The site on the glutamate uptake regulatory protein poses a mixed chemical problem. Methionines and aromatic rings lie beside hydroxyl groups, strand backbone and acidic side chains, so a binder has to cover greasy surface while compensating any polar group it takes away from water.

Target sequence: MARKLDQTDRAILRILQKQGTPSQRELAEKVGLSQNACWRRLNALREDGVIAHDTVRLNASALGLTLTVFVLMRTRHHSREWFETFRKVVGSIPNIVDFYRIAGEYDYLLKVVACDMNDFDRVYQQIISKVELDAITSYMTMETLADNRDLPV

Starting minibinder, 92 residues: GRLQRQANIEFAAMIVLQELLNGKSAEEILEAIREQVKVPFLREAAEAFVRANAEEADKLSKDPDANPKGVYRFYQGLMRILEEAEREEERQ

The two are predicted to dock like this:
Amino acid sequence: MARKLDQTDRAILRILQKQGTPSQRELAEKVGLSQNACWRRLNALREDGVIAHDTVRLNASALGLTLTVFVLMRTRHHSREWFETFRKVVGSIPNIVDFYRIAGEYDYLLKVVACDMNDFDRVYQQIISKVELDAITSYMTMETLADNRDLPV
Amino acid sequence: GRLQRQANIEFAAMIVLQELLNGKSAEEILEAIREQVKVPFLREAAEAFVRANAEEADKLSKDPDANPKGVYRFYQGLMRILEEAEREEERQ
């Protein structure tokens, strides 16, 4: 079963989500622990998989990735072979930053980032040319109000 | 096939919406349609819609955040016209 996080664990996680890589001395000081106690908690959070890995957050707008489109897809195919093909195609396209199997009228949801409509069309054509789908529809975002916010702890 | 026809409709409408959201005038939107919409009957339908609604397009594009419902209605109207154009083309 998942172990419960205490308030000290939560304080560590809140700091890490905002600062990413504070010094171990700085982190321990902020949460009121010795460096050894902080290290043990941090290692436990990593071993439990609560902390996935260290990375950096990029500014999509600064990279020119100013278009975000959500793509809903439905399939009549439910074989493993179809799904393996579909997963390979989606996995080969770096513009597809999120990919979900969903319940409802549609079976899958993609989040696609692109620099412009030409770039998005290229992604769309890669999918529909290689994978048989029953329906596909796209929702272009008008404005990103918030994305990738800190997880609640 | 059917997926490509849906893509063509959506792409034509999205080109217009993106230009409008980027503050482009009705004339600049018409230029984008001419350059980027490949399917002639969809290009013609999109151009006709923008010309018929040019004053509204100009107002919306000056500050799209001031009237997001208006932007959405403009997009919905365009989608409807493009869908109608596709249905008319299929009858031929």

All structures and changes in binding described here come from prediction, not measurement. Each round makes one or two replacements in the current lead, the best binder so far, and is judged against it.

Round 1. Phe11, in the binder's first helix, rests against target Met117 and Asp121. What does Phe11 to Trp do?

Result: The variant ranks worse, and Phe11 stays. It cannot be placed on the target with confidence, so a poor fit for the larger ring is only a guess.

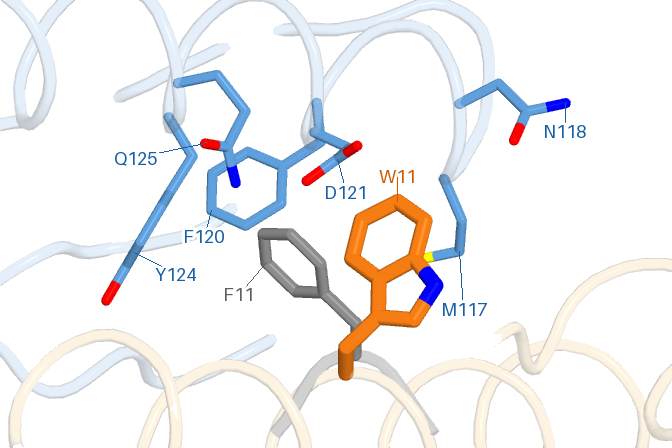
Phe11 to Trp near target Met117, Phe120, Asp121 and Tyr124, with the old side chain gray, the new one orange and target residues blue. Only one of the repeated predictions is pictured each time, with dashes for its possible hydrogen bonds; only those that persist from model to model count as bonds in the text.

Round 2. Further along that helix, Gln18 touches target Met140. How does Gln18 to Ile fare?

Result: The ranking hardly moves, and the replacement is not kept. Isoleucine reaches target Leu67 and Met117 as well as Met140, but binder Ile15 loses its contact with Met117, which may cancel the gain.

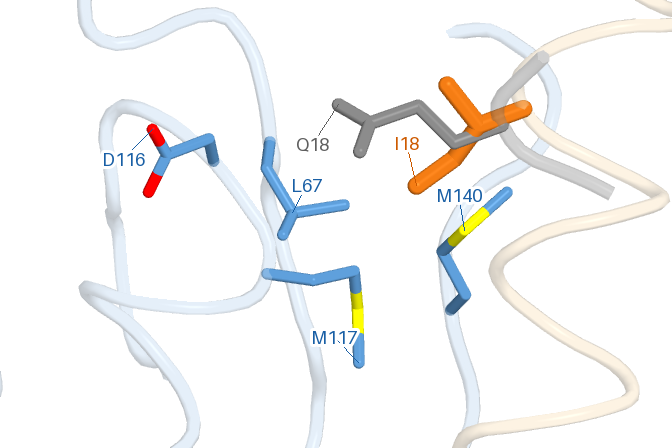
Gln18 to Ile beside target Leu67, Asp116, Met117 and Met140.

Round 3. Binder Met14 sits among target Met117, Phe120, Ser138 and Met140. What follows from Met14 to Val?

Result: This is predicted to impair binding severely, and Met14 remains. No reliable bound arrangement emerges. Valine is probably too short to fill the same space, and its branched shape suits a helix less well.

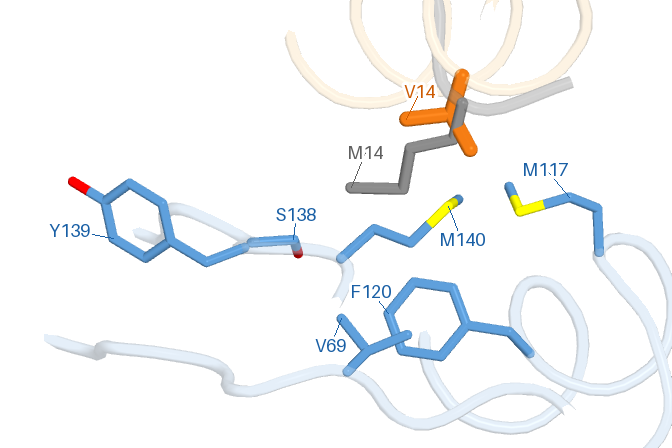
Met14 to Val among target Val69, Met117, Phe120, Ser138 and Met140.

Round 4. Asp65, in a binder loop, lies near the similarly charged target Glu143. What is the effect of Asp65 to Lys?

Result: The modelled interface improves, and Lys65 enters the current lead. It lies against Glu143 and forms a salt bridge, so the likely benefit is repulsion turned into attraction.

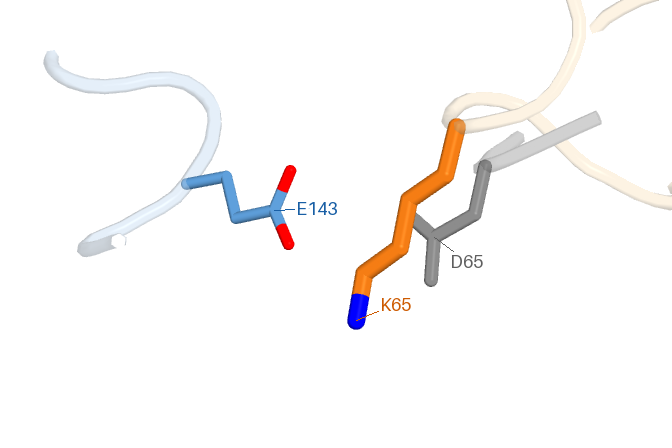
Asp65 to Lys next to target Glu143.

Round 5. Binder Gln18 still touches target Met140. What happens with Gln18 to Trp?

Result: Binding is predicted to improve, and Trp18 is carried forward. Its rings span target Thr66, Leu67, Met117 and Met140. A broad aromatic face seems to cover this largely nonpolar patch better than isoleucine, enough to outweigh a lost hydrogen bond between binder Glu10 and target Ser138.

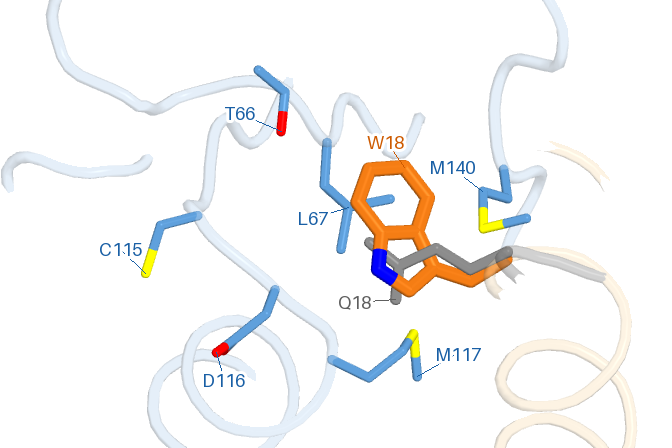
Gln18 to Trp with target Thr66, Leu67, Met117 and Met140.

Round 6. Binder Arg2 forms a salt bridge with target Asp134 and hydrogen bonds to its backbone, while Gln36, in the binder's second helix, grazes target Met117 and Asn118. What do Arg2 to Gln and Gln36 to Met do together?

Result: The pair is predicted to be harmless but no help, and is not adopted. The links to Asp134 disappear, as does the hydrogen bond from binder Gln4 to target Gln125, and Met36 stays marginal. Those polar links may contribute little, though the replacements could be masking each other.

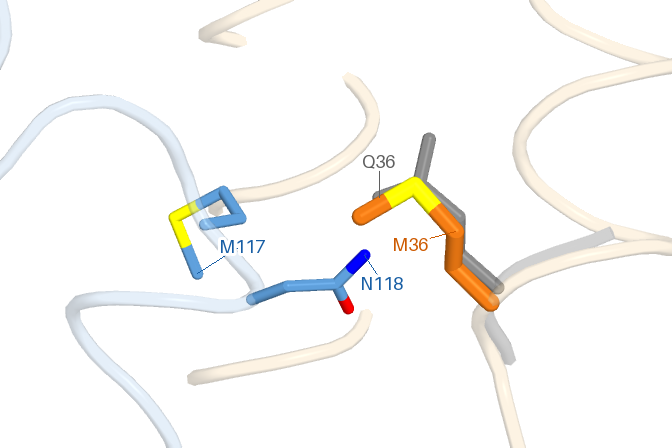
Gln36 to Met near target Met117 and Asn118.

Round 7. In the current lead, Phe11 contacts target Met117, Phe120, Asp121 and Tyr124, and binder Leu21 meets target Met142. What comes of Phe11 to Asn with Leu21 to Pro?

Result: The design ranks far worse and is set aside. Asn11 hydrogen bonds to Asp121 but gives up the ring's packing, while Pro21 still meets Met142. Elsewhere, binder Glu10 and Leu17 gain contacts and binder Gln4 loses its hydrogen bond. Lost nonpolar contact, proline straining the helix, or both could be responsible.

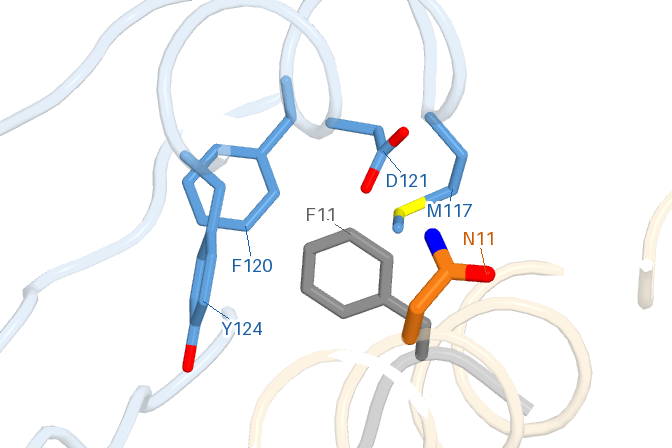
Phe11 to Asn among target Met117, Phe120, Asp121 and Tyr124.

Round 8. Binder Met14 now touches target Val69 along with Met117, Phe120, Ser138 and Met140. How does the site respond to Met14 to Glu?

Result: The modelled interface deteriorates, so methionine is retained. Glutamate reaches both target methionines and hydrogen bonds to Ser138, but loses Val69 and Phe120. That bond probably cannot repay the cost of putting a charge in greasy surroundings.

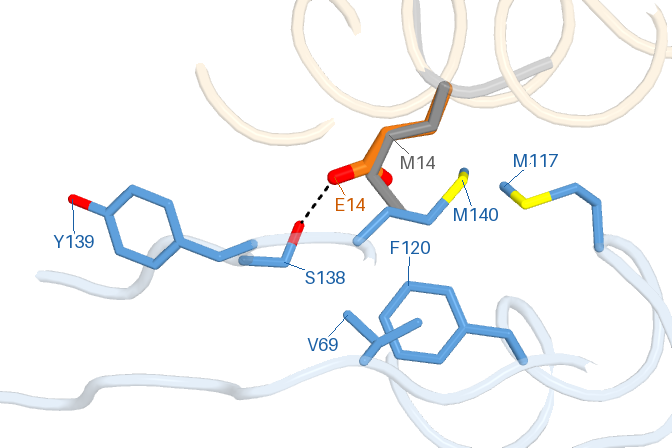
Met14 to Glu with target Val69, Met117, Phe120, Ser138 and Met140.

Round 9. Binder Phe11 and Met14, a helical turn apart, share target Met117 and Phe120 among their partners. What about Phe11 to Asp plus Met14 to Ser?

Result: The combination is predicted to be very harmful and is dropped. The binder's position becomes uncertain. Small polar side chains presumably leave the nonpolar surface uncovered, and aspartate may repel target Asp121, but their effects cannot be separated.

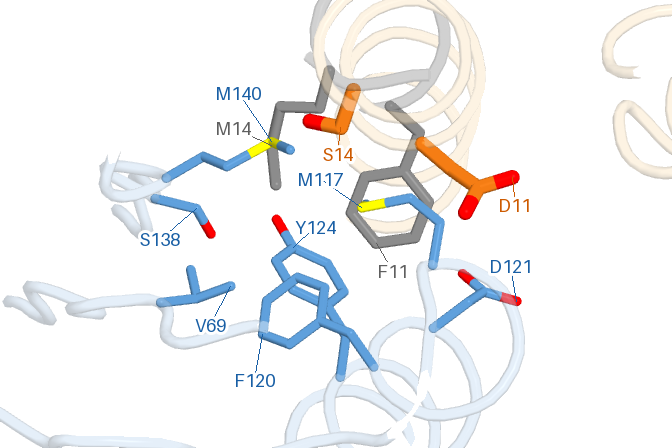
Phe11 to Asp and Met14 to Ser near target Met117, Phe120, Asp121, Tyr124 and Met140.

Round 10. Lys38, in a binder loop, has no lasting contact with the target. Does Lys38 to Phe matter?

Result: It ranks worse, and Lys38 stays. Phenylalanine finds no steady partner either, so the contacts do not explain the decline.

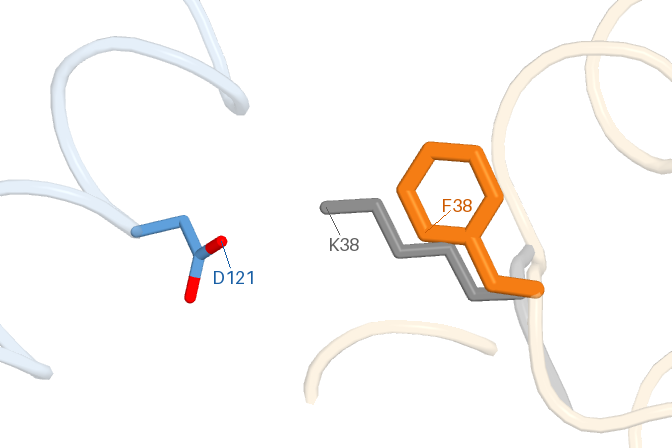
Lys38 to Phe with target Asp121.

Round 11. Binder Ala66 is another loop residue without a regular target partner. Where does Ala66 to Glu leave the design?

Result: Predicted binding is about the same, and the current lead stands. Glutamate also makes no stable contact, and may simply face water.

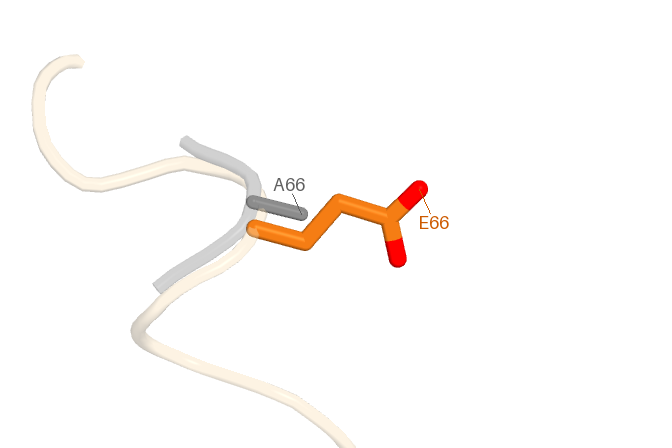
Ala66 to Glu, with no target residue close enough to be drawn.

Round 12. Binder Ile15 leans on target Met117, while Tyr72, in the binder's fourth helix, does not consistently touch the target. How do Ile15 to Leu and Tyr72 to Gln fare together?

Result: They are predicted to be helpful, and both join the current lead. Leu15 keeps Met117, and Gln72 reaches target Met142. Binder Glu10 gains hydrogen bonds to target Tyr124 and Ser138, though binder Phe11 loses target Phe120 and Tyr124, and binder Gln4 loses its bond to target Gln125. The first helix may settle differently, but neither replacement can be credited alone.

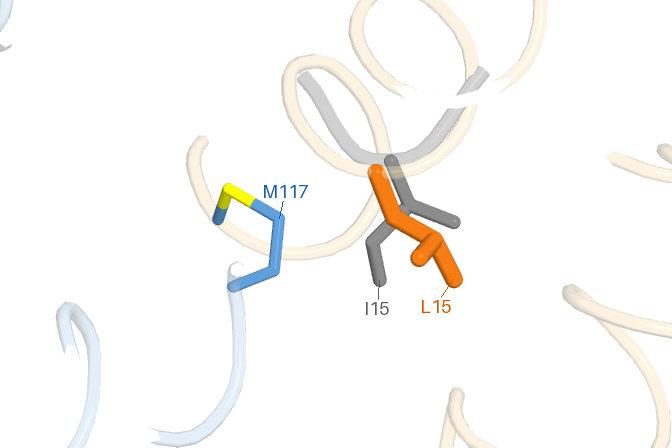
Ile15 to Leu beside target Met117.

Round 13. Near the start of the first helix, binder Leu3 nestles against target Ile128, Leu133 and Ala135. What does Leu3 to Phe bring?

Result: The replacement is predicted to impair binding and is discarded. Phenylalanine keeps those partners and adds target Asp134, so lost contacts are not the explanation. The rigid ring may fit less comfortably than leucine.

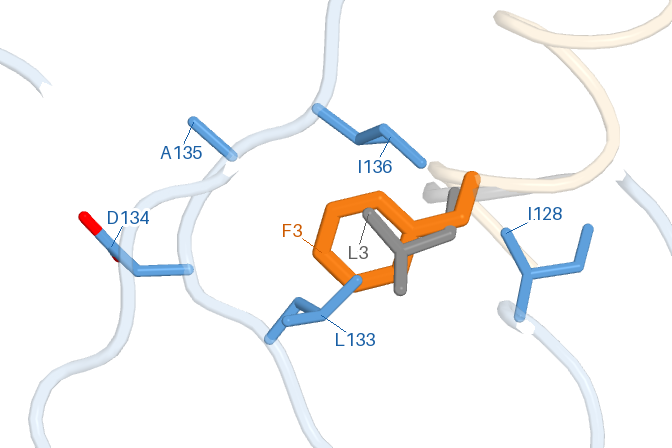
Leu3 to Phe among target Ile128, Leu133, Asp134, Ala135 and Ile136.

Round 14. Binder Trp18 covers target Thr66, Leu67, Met117 and Met140. How does Trp18 to Tyr compare?

Result: The two rank about equally, and Trp18 stays. Tyrosine trades Thr66 for target Asp116, keeps the other partners and hydrogen bonds to the backbone of target Cys115. Either aromatic side chain appears to serve this patch.

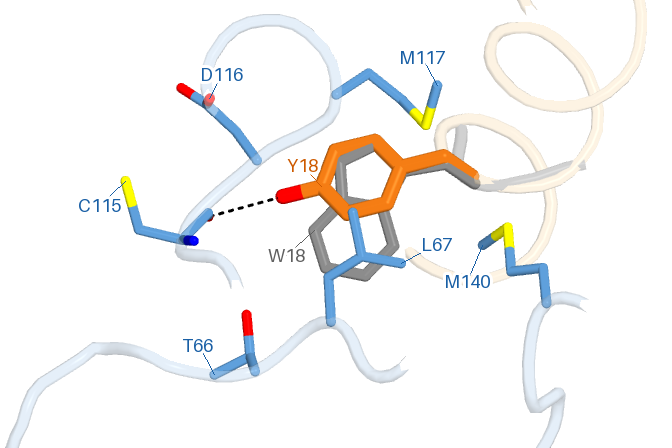
Trp18 to Tyr with target Thr66, Leu67, Cys115, Asp116, Met117 and Met140.

Round 15. Binder Glu10 hydrogen bonds to target Tyr124, Thr137 and Ser138, including the Ser138 backbone. What happens with Glu10 to Leu?

Result: The modelled interface deteriorates, and Glu10 is kept. Leucine touches Tyr124 and Ser138, while binder Met14 exchanges target Ser138 for Val69. The likely cost is the hydrogen bond network, which a hydrocarbon side chain cannot supply.

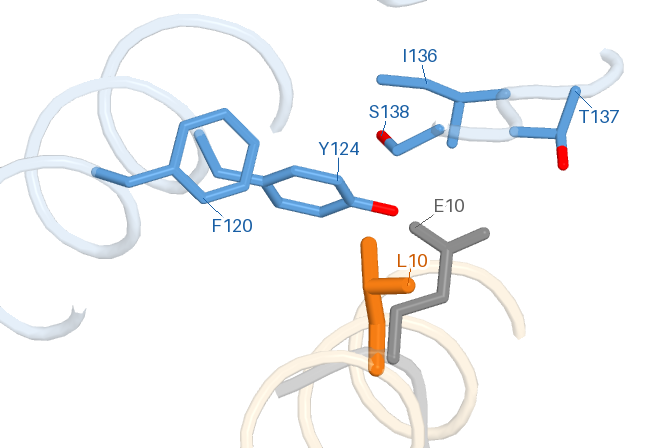
Glu10 to Leu near target Tyr124, Thr137 and Ser138.

The best design overall is the lead from round 12, carrying Ile15 to Leu, Gln18 to Trp, Asp65 to Lys and Tyr72 to Gln. It ranks far better than the start, and its interface is predicted with confidence.

Final sequence: GRLQRQANIEFAAMLVLWELLNGKSAEEILEAIREQVKVPFLREAAEAFVRANAEEADKLSKDPKANPKGVQRFYQGLMRILEEAEREEERQ

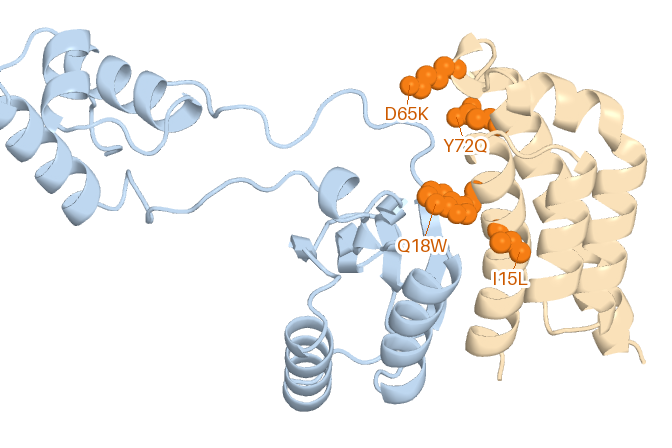
The final complex, with the target pale blue, the binder pale orange and side chains that differ from the start as orange spheres.

The predictions favor a binder whose first helix lays nonpolar side chains over target Met117, Phe120 and Met140: phenylalanine at binder position 11, methionine at 14, and tryptophan or tyrosine at 18. Leucine at 3 suits the patch around target Ile128. Polar partners matter too, with glutamate at binder position 10 facing the hydroxyl groups of target Tyr124, Thr137 and Ser138, and lysine at 65 opposite target Glu143. Binder Leu15 and Gln72 are supported only as a pair.

The predictions argue against extra bulk at binder positions 3 and 11, a short or charged side chain at 14, a nonpolar one at 10 and an acid at 65. Phenylalanine at 38 is also disfavored, a reminder that a position without steady target contacts is not always free to change.